An antibody Fv against a betaproteobacterial oxidoreductase-like domain

The binder covers a mostly helical surface on an oxidoreductase-like domain-containing protein from Betaproteobacteria. Two stretches, distant in sequence, present leucines and other nonpolar side chains among arginines, glutamines and acidic residues. All structures and binding effects described here come from computation, not experiment.

Target sequence: MDGATAQAMFAVLQQRAAALGITLRNPPPEPTTCCGRGCNGCVWEGFLSAAEYWRQEALLQLQD

Starting Fv: VH: QVQLVQSGAEVKKPGSSVKVSCKASGYNFVYSLIHWVRQAPGQGLEWMGVIEPIFGEPDYNQRFKGRVTITADESTSTAYMELSSLRSEDTAVYYCARANLKHLSLDYWGQGTLVTVSS VL: DIVMTQTPLSLSVTPGQPASISCRSSRSYLDLFGNIPLHWYLQKPGQSPQLLIYKISNRDIGVPDRFSGSGSGTDFTLKISRVEAEDVGVYYCSQGAWRSDTFGQGTKLEIK

A model of the two together, with the target as the first chain:
Amino acid sequence: MDGATAQAMFAVLQQRAAALGITLRNPPPEPTTCCGRGCNGCVWEGFLSAAEYWRQEALLQLQD
Amino acid sequence: QVQLVQSGAEVKKPGSSVKVSCKASGYNFVYSLIHWVRQAPGQGLEWMGVIEPIFGEPDYNQRFKGRVTITADESTSTAYMELSSLRSEDTAVYYCARANLKHLSLDYWGQGTLVTVSS
Amino acid sequence: DIVMTQTPLSLSVTPGQPASISCRSSRSYLDLFGNIPLHWYLQKPGQSPQLLIYKISNRDIGVPDRFSGSGSGTDFTLKISRVEAEDVGVYYCSQGAWRSDTFGQGTKLEIK
């Protein structure tokens, strides 16, 4: 999953939840810059992991 | 009540393809995952892959080397599994099963589809 | 990556006697709630698999209380306190994950 795919996923699940009257927590914010320790690592890896966790929570709420 | 109804048995020749359908009812199809599991005669269960219907995104057991394609159609609440380049070793009963996301268990199973590959 | 190993692979049991099936995982996986999603399925002759026990020890609806599950870490056990004729079939343990599932080899239970 990349950043563009994560944003699309957030939007779809938010739209589906709104149609059902279900409130989801806010998705994690996308990083705007690389950290000084490596652009490919710490900041983006953390964001994509948080996005996957958010996805799973959202589906649990929407399933039932 | 949750129900998964699969397409009927098929007899295929080596080298051809088969597409098995799995129609879901009794729950909100789009918000759960459908797994595919097969069972060769006298053998155990072998996980093949999964689809997330809301996004149409599958994941596959790499043992099938890209021969499996799993799709879902939200409008008909139906999942599909297509296996290509069939071999005699692909003779099996193919099951679809619904994931319970709270437990990560397969709580409802289809009736199974026998696919026989013979020349 | 997870390998599930069942022992024994076959059991022959006199009706009314207990049965025990062991399942070992090569490593554990934790779900969103910190639980190990370890499950047991029964496939009766000529039928689809059916869920018996979910999350180690929870009986699925309609499962008799003579079935019990236990274990922790990587070692798990299914017990049947008194085997009945309807219990014949193949028992599978599995460890679930969000986008995959892994099954043990199965344990065939027969009546003597």

Numbering is sequential along each chain. H: and L: mark the binder's heavy and light chains, and target residues have no prefix. Each variant is built on and compared with the template, the best design so far.

1. The first variant combines H:E57D, H:L101D and L:R99N. H:E57 forms a salt bridge with R55, and L:R99 lies near that same positive charge. In CDR-H3, H:L101 packs against L59 and Q63, with a backbone hydrogen bond to Q63. The modelled interface deteriorates, and no reliable pose emerges. A carboxylate beside L59 or a shorter reach toward R55 could outweigh any relief of repulsion.

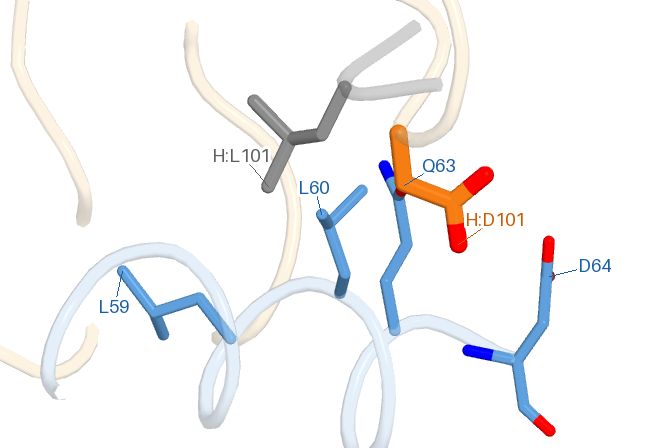
H:L101D near L59, L60, Q63 and D64, overlaid on the template's pose, with the old side chain gray, the new one orange and target residues blue. The close-ups each come from a single predicted structure, whose polar contacts are dashed; only those that persist from model to model count as bonds in the text.

2. H:Y31D replaces a CDR-H1 ring lying against R16, L20 and L62, while H:L101Q alters the contact with L59 and Q63. The pair is predicted to diminish binding. The binder's placement is uncertain, but both edits bring polar groups to target leucines, which probably costs hydrophobic contact.

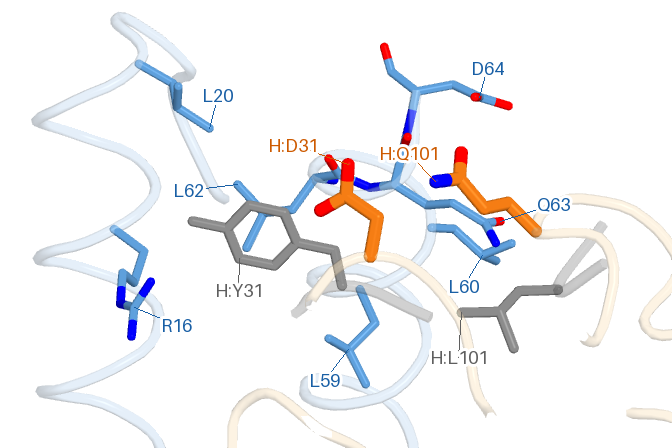
H:Y31D and H:L101Q overlaid on the template's pose, near R16, L20, L59, L62 and Q63.

3. H:E52D shortens an acid that pairs with R55 and touches L59. It comes with H:L101Y, beside L59 and Q63, and L:F33Y, against L60. With all three, the modelled interface deteriorates. No dependable geometry shows whether the shorter acid, the bulkier residue or the added hydroxyl is responsible.

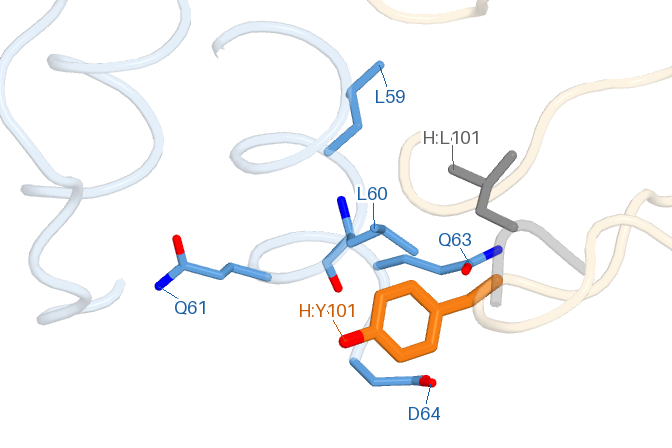
H:L101Y overlaid on the template's pose, near L59, L60, Q63 and D64.

4. H:L101M changes the leucine on L59 and Q63, L:L32Y the leucine on Y53 and Q56, and L:W98F the tryptophan on Q56 and L59. This set is predicted to boost binding and becomes the template. H:M101 adds packing on L60 and a backbone hydrogen bond to Q56. L:Y32 lies against E52, and L:F98 covers R55, Q56 and L59. Elsewhere, H:N28 gains hydrogen bonds to the backbone of L62 and Q63, while H:E52 leaves L59. Flexible methionine may fit the helix better, though this variant cannot apportion the credit.

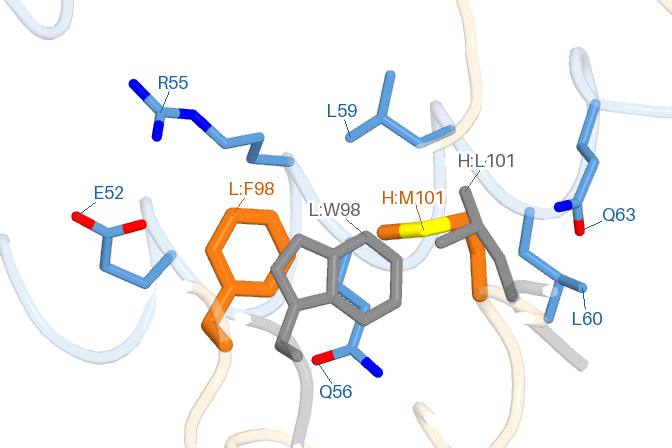
H:L101M and L:W98F with E52, R55, Q56, L59, L60 and Q63.

5. L:F33I replaces a CDR-L1 ring that now spans Y53, Q56, E57 and L60. The modelled interface deteriorates, leaving the pose in doubt. Isoleucine is also hydrophobic, so the site probably favors the breadth of a flat ring.

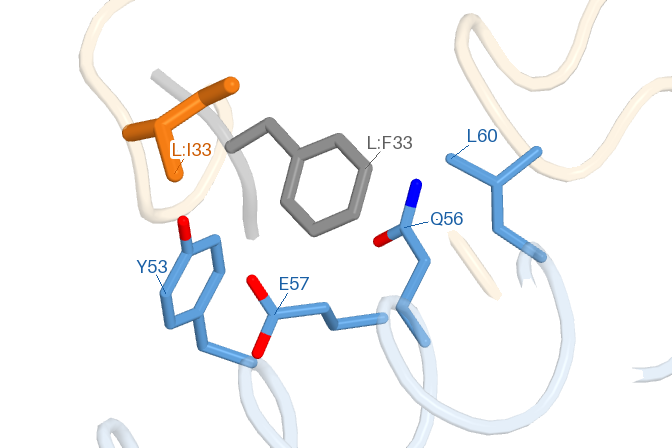
L:F33I with Y53, Q56, E57 and L60.

6. H:F55L acts on the CDR-H2 phenylalanine that rests on M9, V12 and L13. The edit is predicted to diminish binding. Its contacts cannot be assigned with confidence, but leucine plausibly covers less of this nonpolar patch.

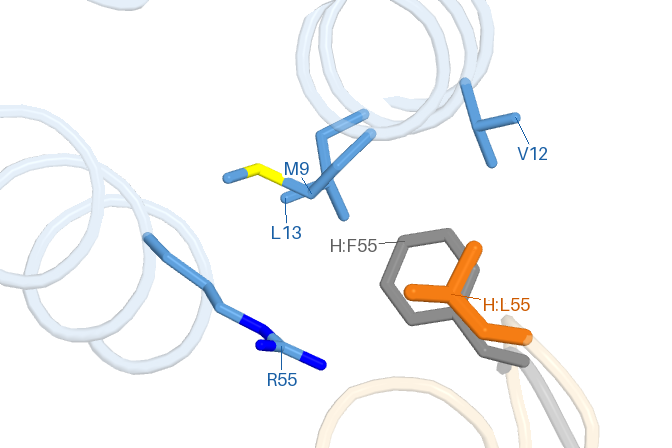
H:F55L with M9, V12, L13 and R55.

7. This variant joins H:Y31F, H:S32N and H:F55Y. In the template, H:Y31 touches L13, R16, L20, L59 and L62, H:S32 hydrogen-bonds to Q63, and H:F55 sits on M9, V12 and L13. The modelled interface deteriorates and has no well-defined arrangement. Asparagine might crowd Q63, or the new hydroxyl might suit the nonpolar patch poorly, but the edits are not separated here.

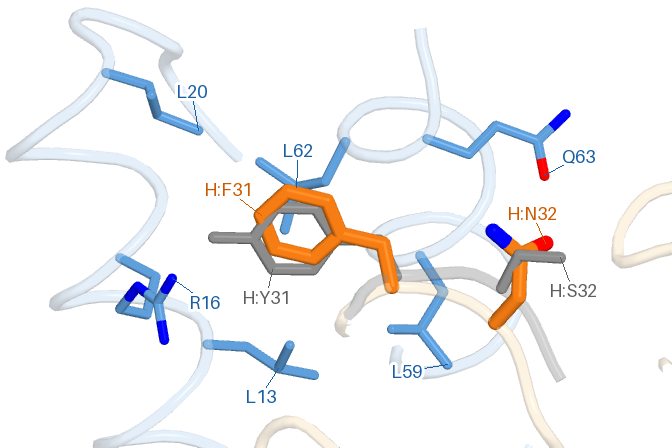
H:Y31F and H:S32N with L13, R16, L20, L59, L62 and Q63.

8. H:R98K exchanges an arginine that packs on Q63 and forms a salt bridge with D64, the target's last residue. Although the charge is kept, the edit is predicted to diminish binding sharply, and no trustworthy pose results. Lysine may lack the reach and multiple hydrogen-bonding directions that the guanidinium group provides.

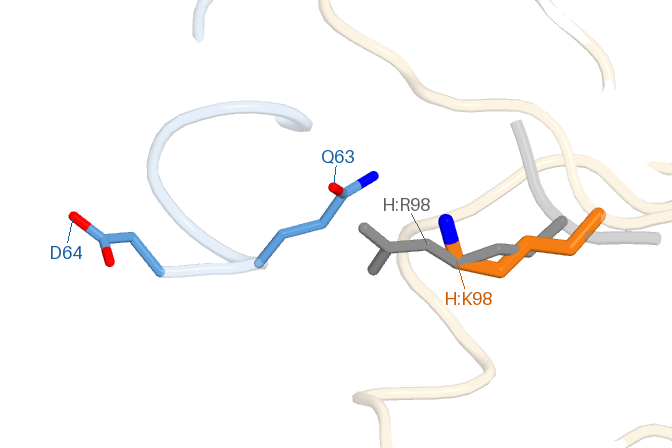
H:R98K with Q63 and D64.

9. H:I54D puts an acid in place of the isoleucine touching V12 and R16. The modelled interface deteriorates severely, with the binder's position unresolved. Aspartate could in principle pair with R16, but losing nonpolar contact and shielding a charge from water beside V12 probably cost more.

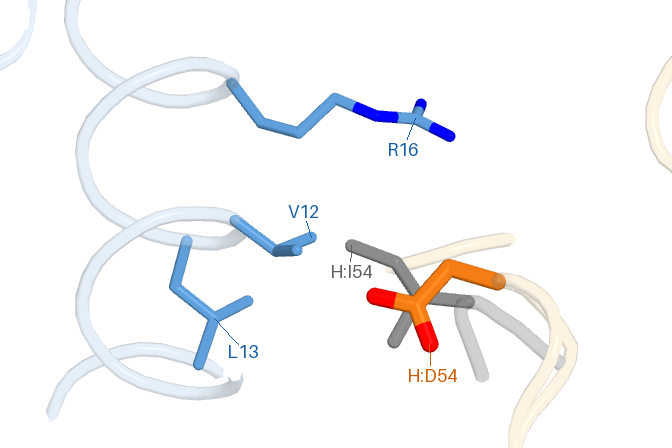
H:I54D overlaid on the template's pose, near V12, L13 and R16.

10. H:Y31W enlarges the ring among L13, R16, L20, L59 and L62, and L:F98N removes the ring over R55, Q56 and L59. A large deterioration of the modelled interface follows. Without a credible pose, crowding by tryptophan and lost cover over L59 both remain possible causes.

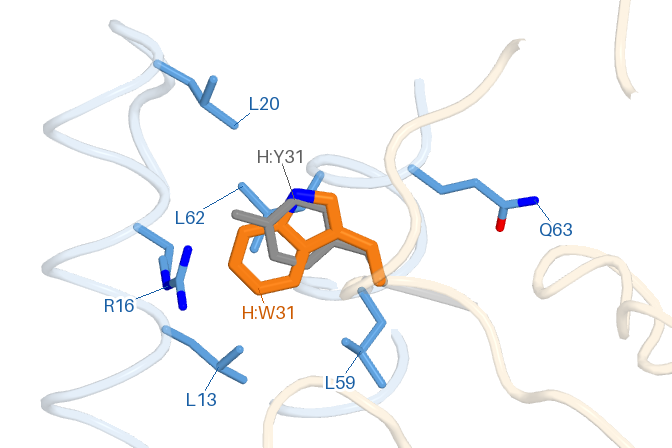
H:Y31W with L13, R16, L20, L59, L62 and Q63.

11. H:Y31F, alone this time, removes the hydroxyl from the ring contacting L13, R16, L20, L59 and L62. The modelled interface improves, and the edit is carried forward. Phenylalanine keeps the same partners, although H:F55 loses touch with L13. A leucine-rich site probably offers little to repay a hydroxyl for leaving water. In hindsight, the loss in variant 7 likely stems from H:S32N, H:F55Y or both.

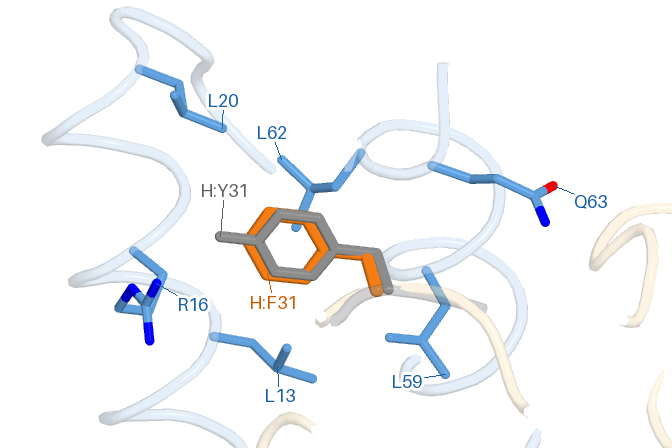
H:Y31F with L13, R16, L20, L59, L62 and Q63.

12. H:F31Y returns the hydroxyl to that leucine-rich site. Alongside it, H:K102R changes a lysine resting on L60, and L:Y32L a tyrosine resting on E52. Together they are predicted to diminish binding greatly, and the docking becomes ambiguous. The hydroxyl plausibly contributes, given variant 11, but the share of the other edits is unknown.

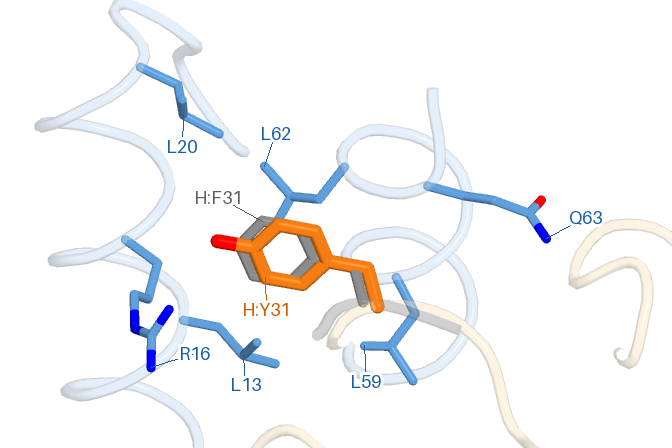
H:F31Y with L13, R16, L20, L59, L62 and Q63.

13. H:M101L restores the original leucine where methionine packs on L59, L60 and Q63 and makes backbone hydrogen bonds to Q56 and Q63. The modelled interface deteriorates markedly. Leucine keeps the packing partners but loses the bond to Q56. H:N28 drops its backbone bond with Q63, H:R98 leaves Q63 and H:F31 leaves L13, while H:F55 gains L13 and L:Y32 gains Y53. Unbranched methionine seems to let the loop seat better, which supports a role for it in variant 4.

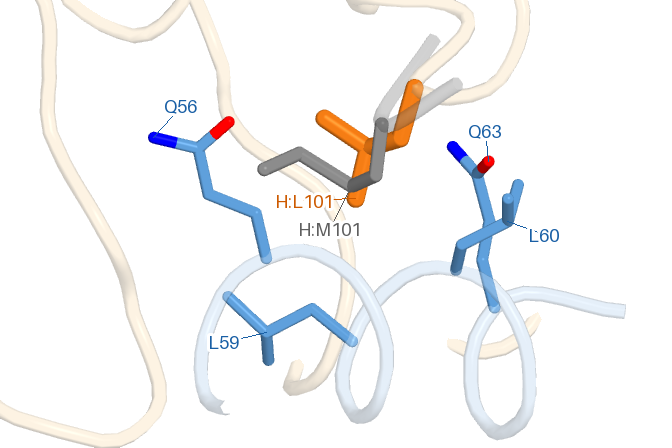
H:M101L with Q56, L59, L60 and Q63.

14. H:I34L in CDR-H1 and H:P58A in CDR-H2 alter residues with no persistent target contact. The pair is predicted to boost binding and enters the template. Neither new residue makes a lasting contact either, but H:F55 regains L13. The contacts hardly explain the gain, which may reflect a shift in how the loops are supported.

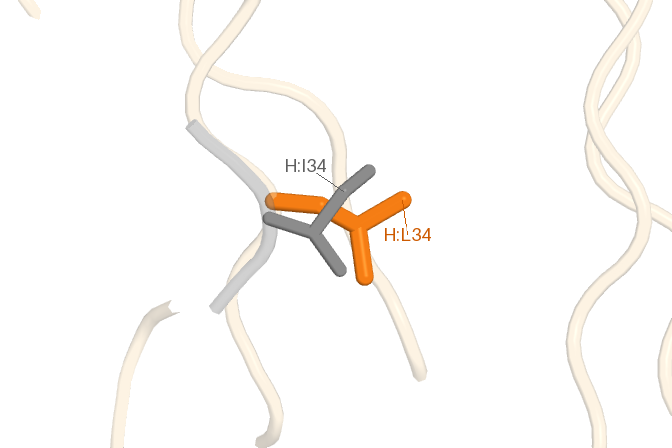
H:I34L, with no target residue close enough to be drawn.

15. L:Y32N replaces the ring on E52, and L:P37S replaces a CDR-L1 proline that makes no regular contact with the target. The modelled interface improves, so both edits are kept. L:N32 hydrogen-bonds to the side chain and backbone of E52, makes a backbone hydrogen bond to Q56 and packs on both, while L:S37 stays out of steady contact. In the heavy chain, H:I54 reaches L13, H:F55 reaches R55 and H:E57 recovers its salt bridge with R55. A small amide appears to suit this polar edge, though removing the proline may also help.

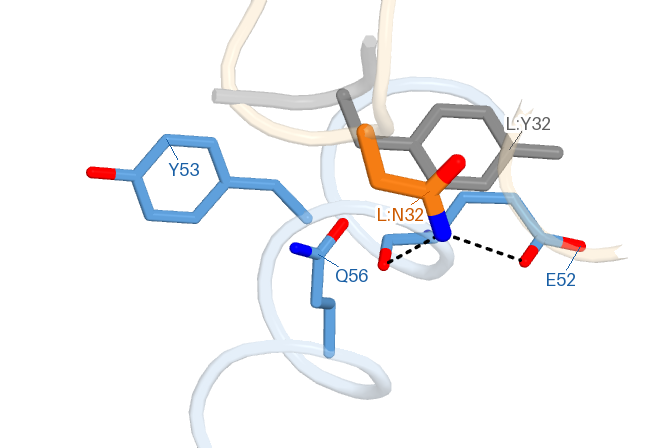
L:Y32N with E52, Y53 and Q56.

16. H:Y27K changes a tyrosine that only grazes Q63 and D64. With it come H:F55M, at the ring on M9, V12, L13 and R55, and L:F98V, at the ring on R55, Q56 and L59. The combination is predicted to diminish binding substantially. H:K27 finds no stable partner, H:M55 keeps only M9 and V12, and L:V98 merely brushes Q56. H:S32 also loses Q63, and H:N28 trades one hydrogen bond to the Q63 backbone for another. Reduced cover from the two lost rings is a likely cause.

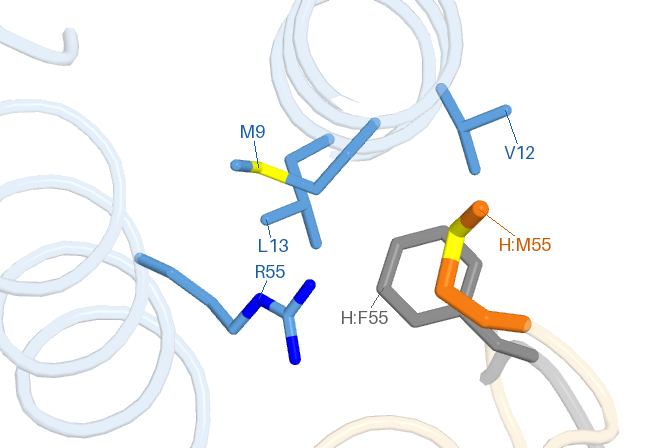
H:F55M with M9, V12, L13 and R55.

The best design overall is variant 15, whose confidently modelled interface is far better than that of the starting Fv. Its net edits are H:Y31F, H:I34L, H:P58A, H:L101M, L:L32N, L:P37S and L:W98F.

Final Fv: VH: QVQLVQSGAEVKKPGSSVKVSCKASGYNFVFSLLHWVRQAPGQGLEWMGVIEPIFGEADYNQRFKGRVTITADESTSTAYMELSSLRSEDTAVYYCARANMKHLSLDYWGQGTLVTVSS VL: DIVMTQTPLSLSVTPGQPASISCRSSRSYLDNFGNISLHWYLQKPGQSPQLLIYKISNRDIGVPDRFSGSGSGTDFTLKISRVEAEDVGVYYCSQGAFRSDTFGQGTKLEIK

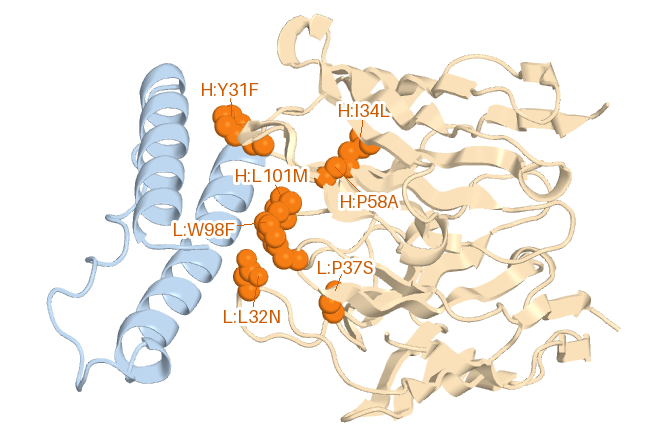
The whole final complex, with the target pale blue, the binder pale orange and side chains that differ from the start as orange spheres.

The predictions favor broad nonpolar cover of this target's helices. Single edits support H:F31 among L13, L20, L59 and L62, H:I54 and H:F55 over the patch around V12, L:F33 from Y53 to L60, and flexible H:M101 against L59, L60 and Q63. L:F98 adds cover over L59, though it is only ever changed alongside other residues.

Around this core, the models favor matched polar partners, most clearly H:R98 for D64. With less direct evidence, they support H:N28 and H:S32 at Q63, L:N32 at E52 and Q56, and the glutamates H:E52 and H:E57 at R55, while framework H:E74 pairs with R16 but goes untested. The predictions argue against charges or hydroxyls on the nonpolar patches, against trading the contact phenylalanines for aliphatic side chains, and against assuming that lysine can stand in for arginine, or leucine for methionine.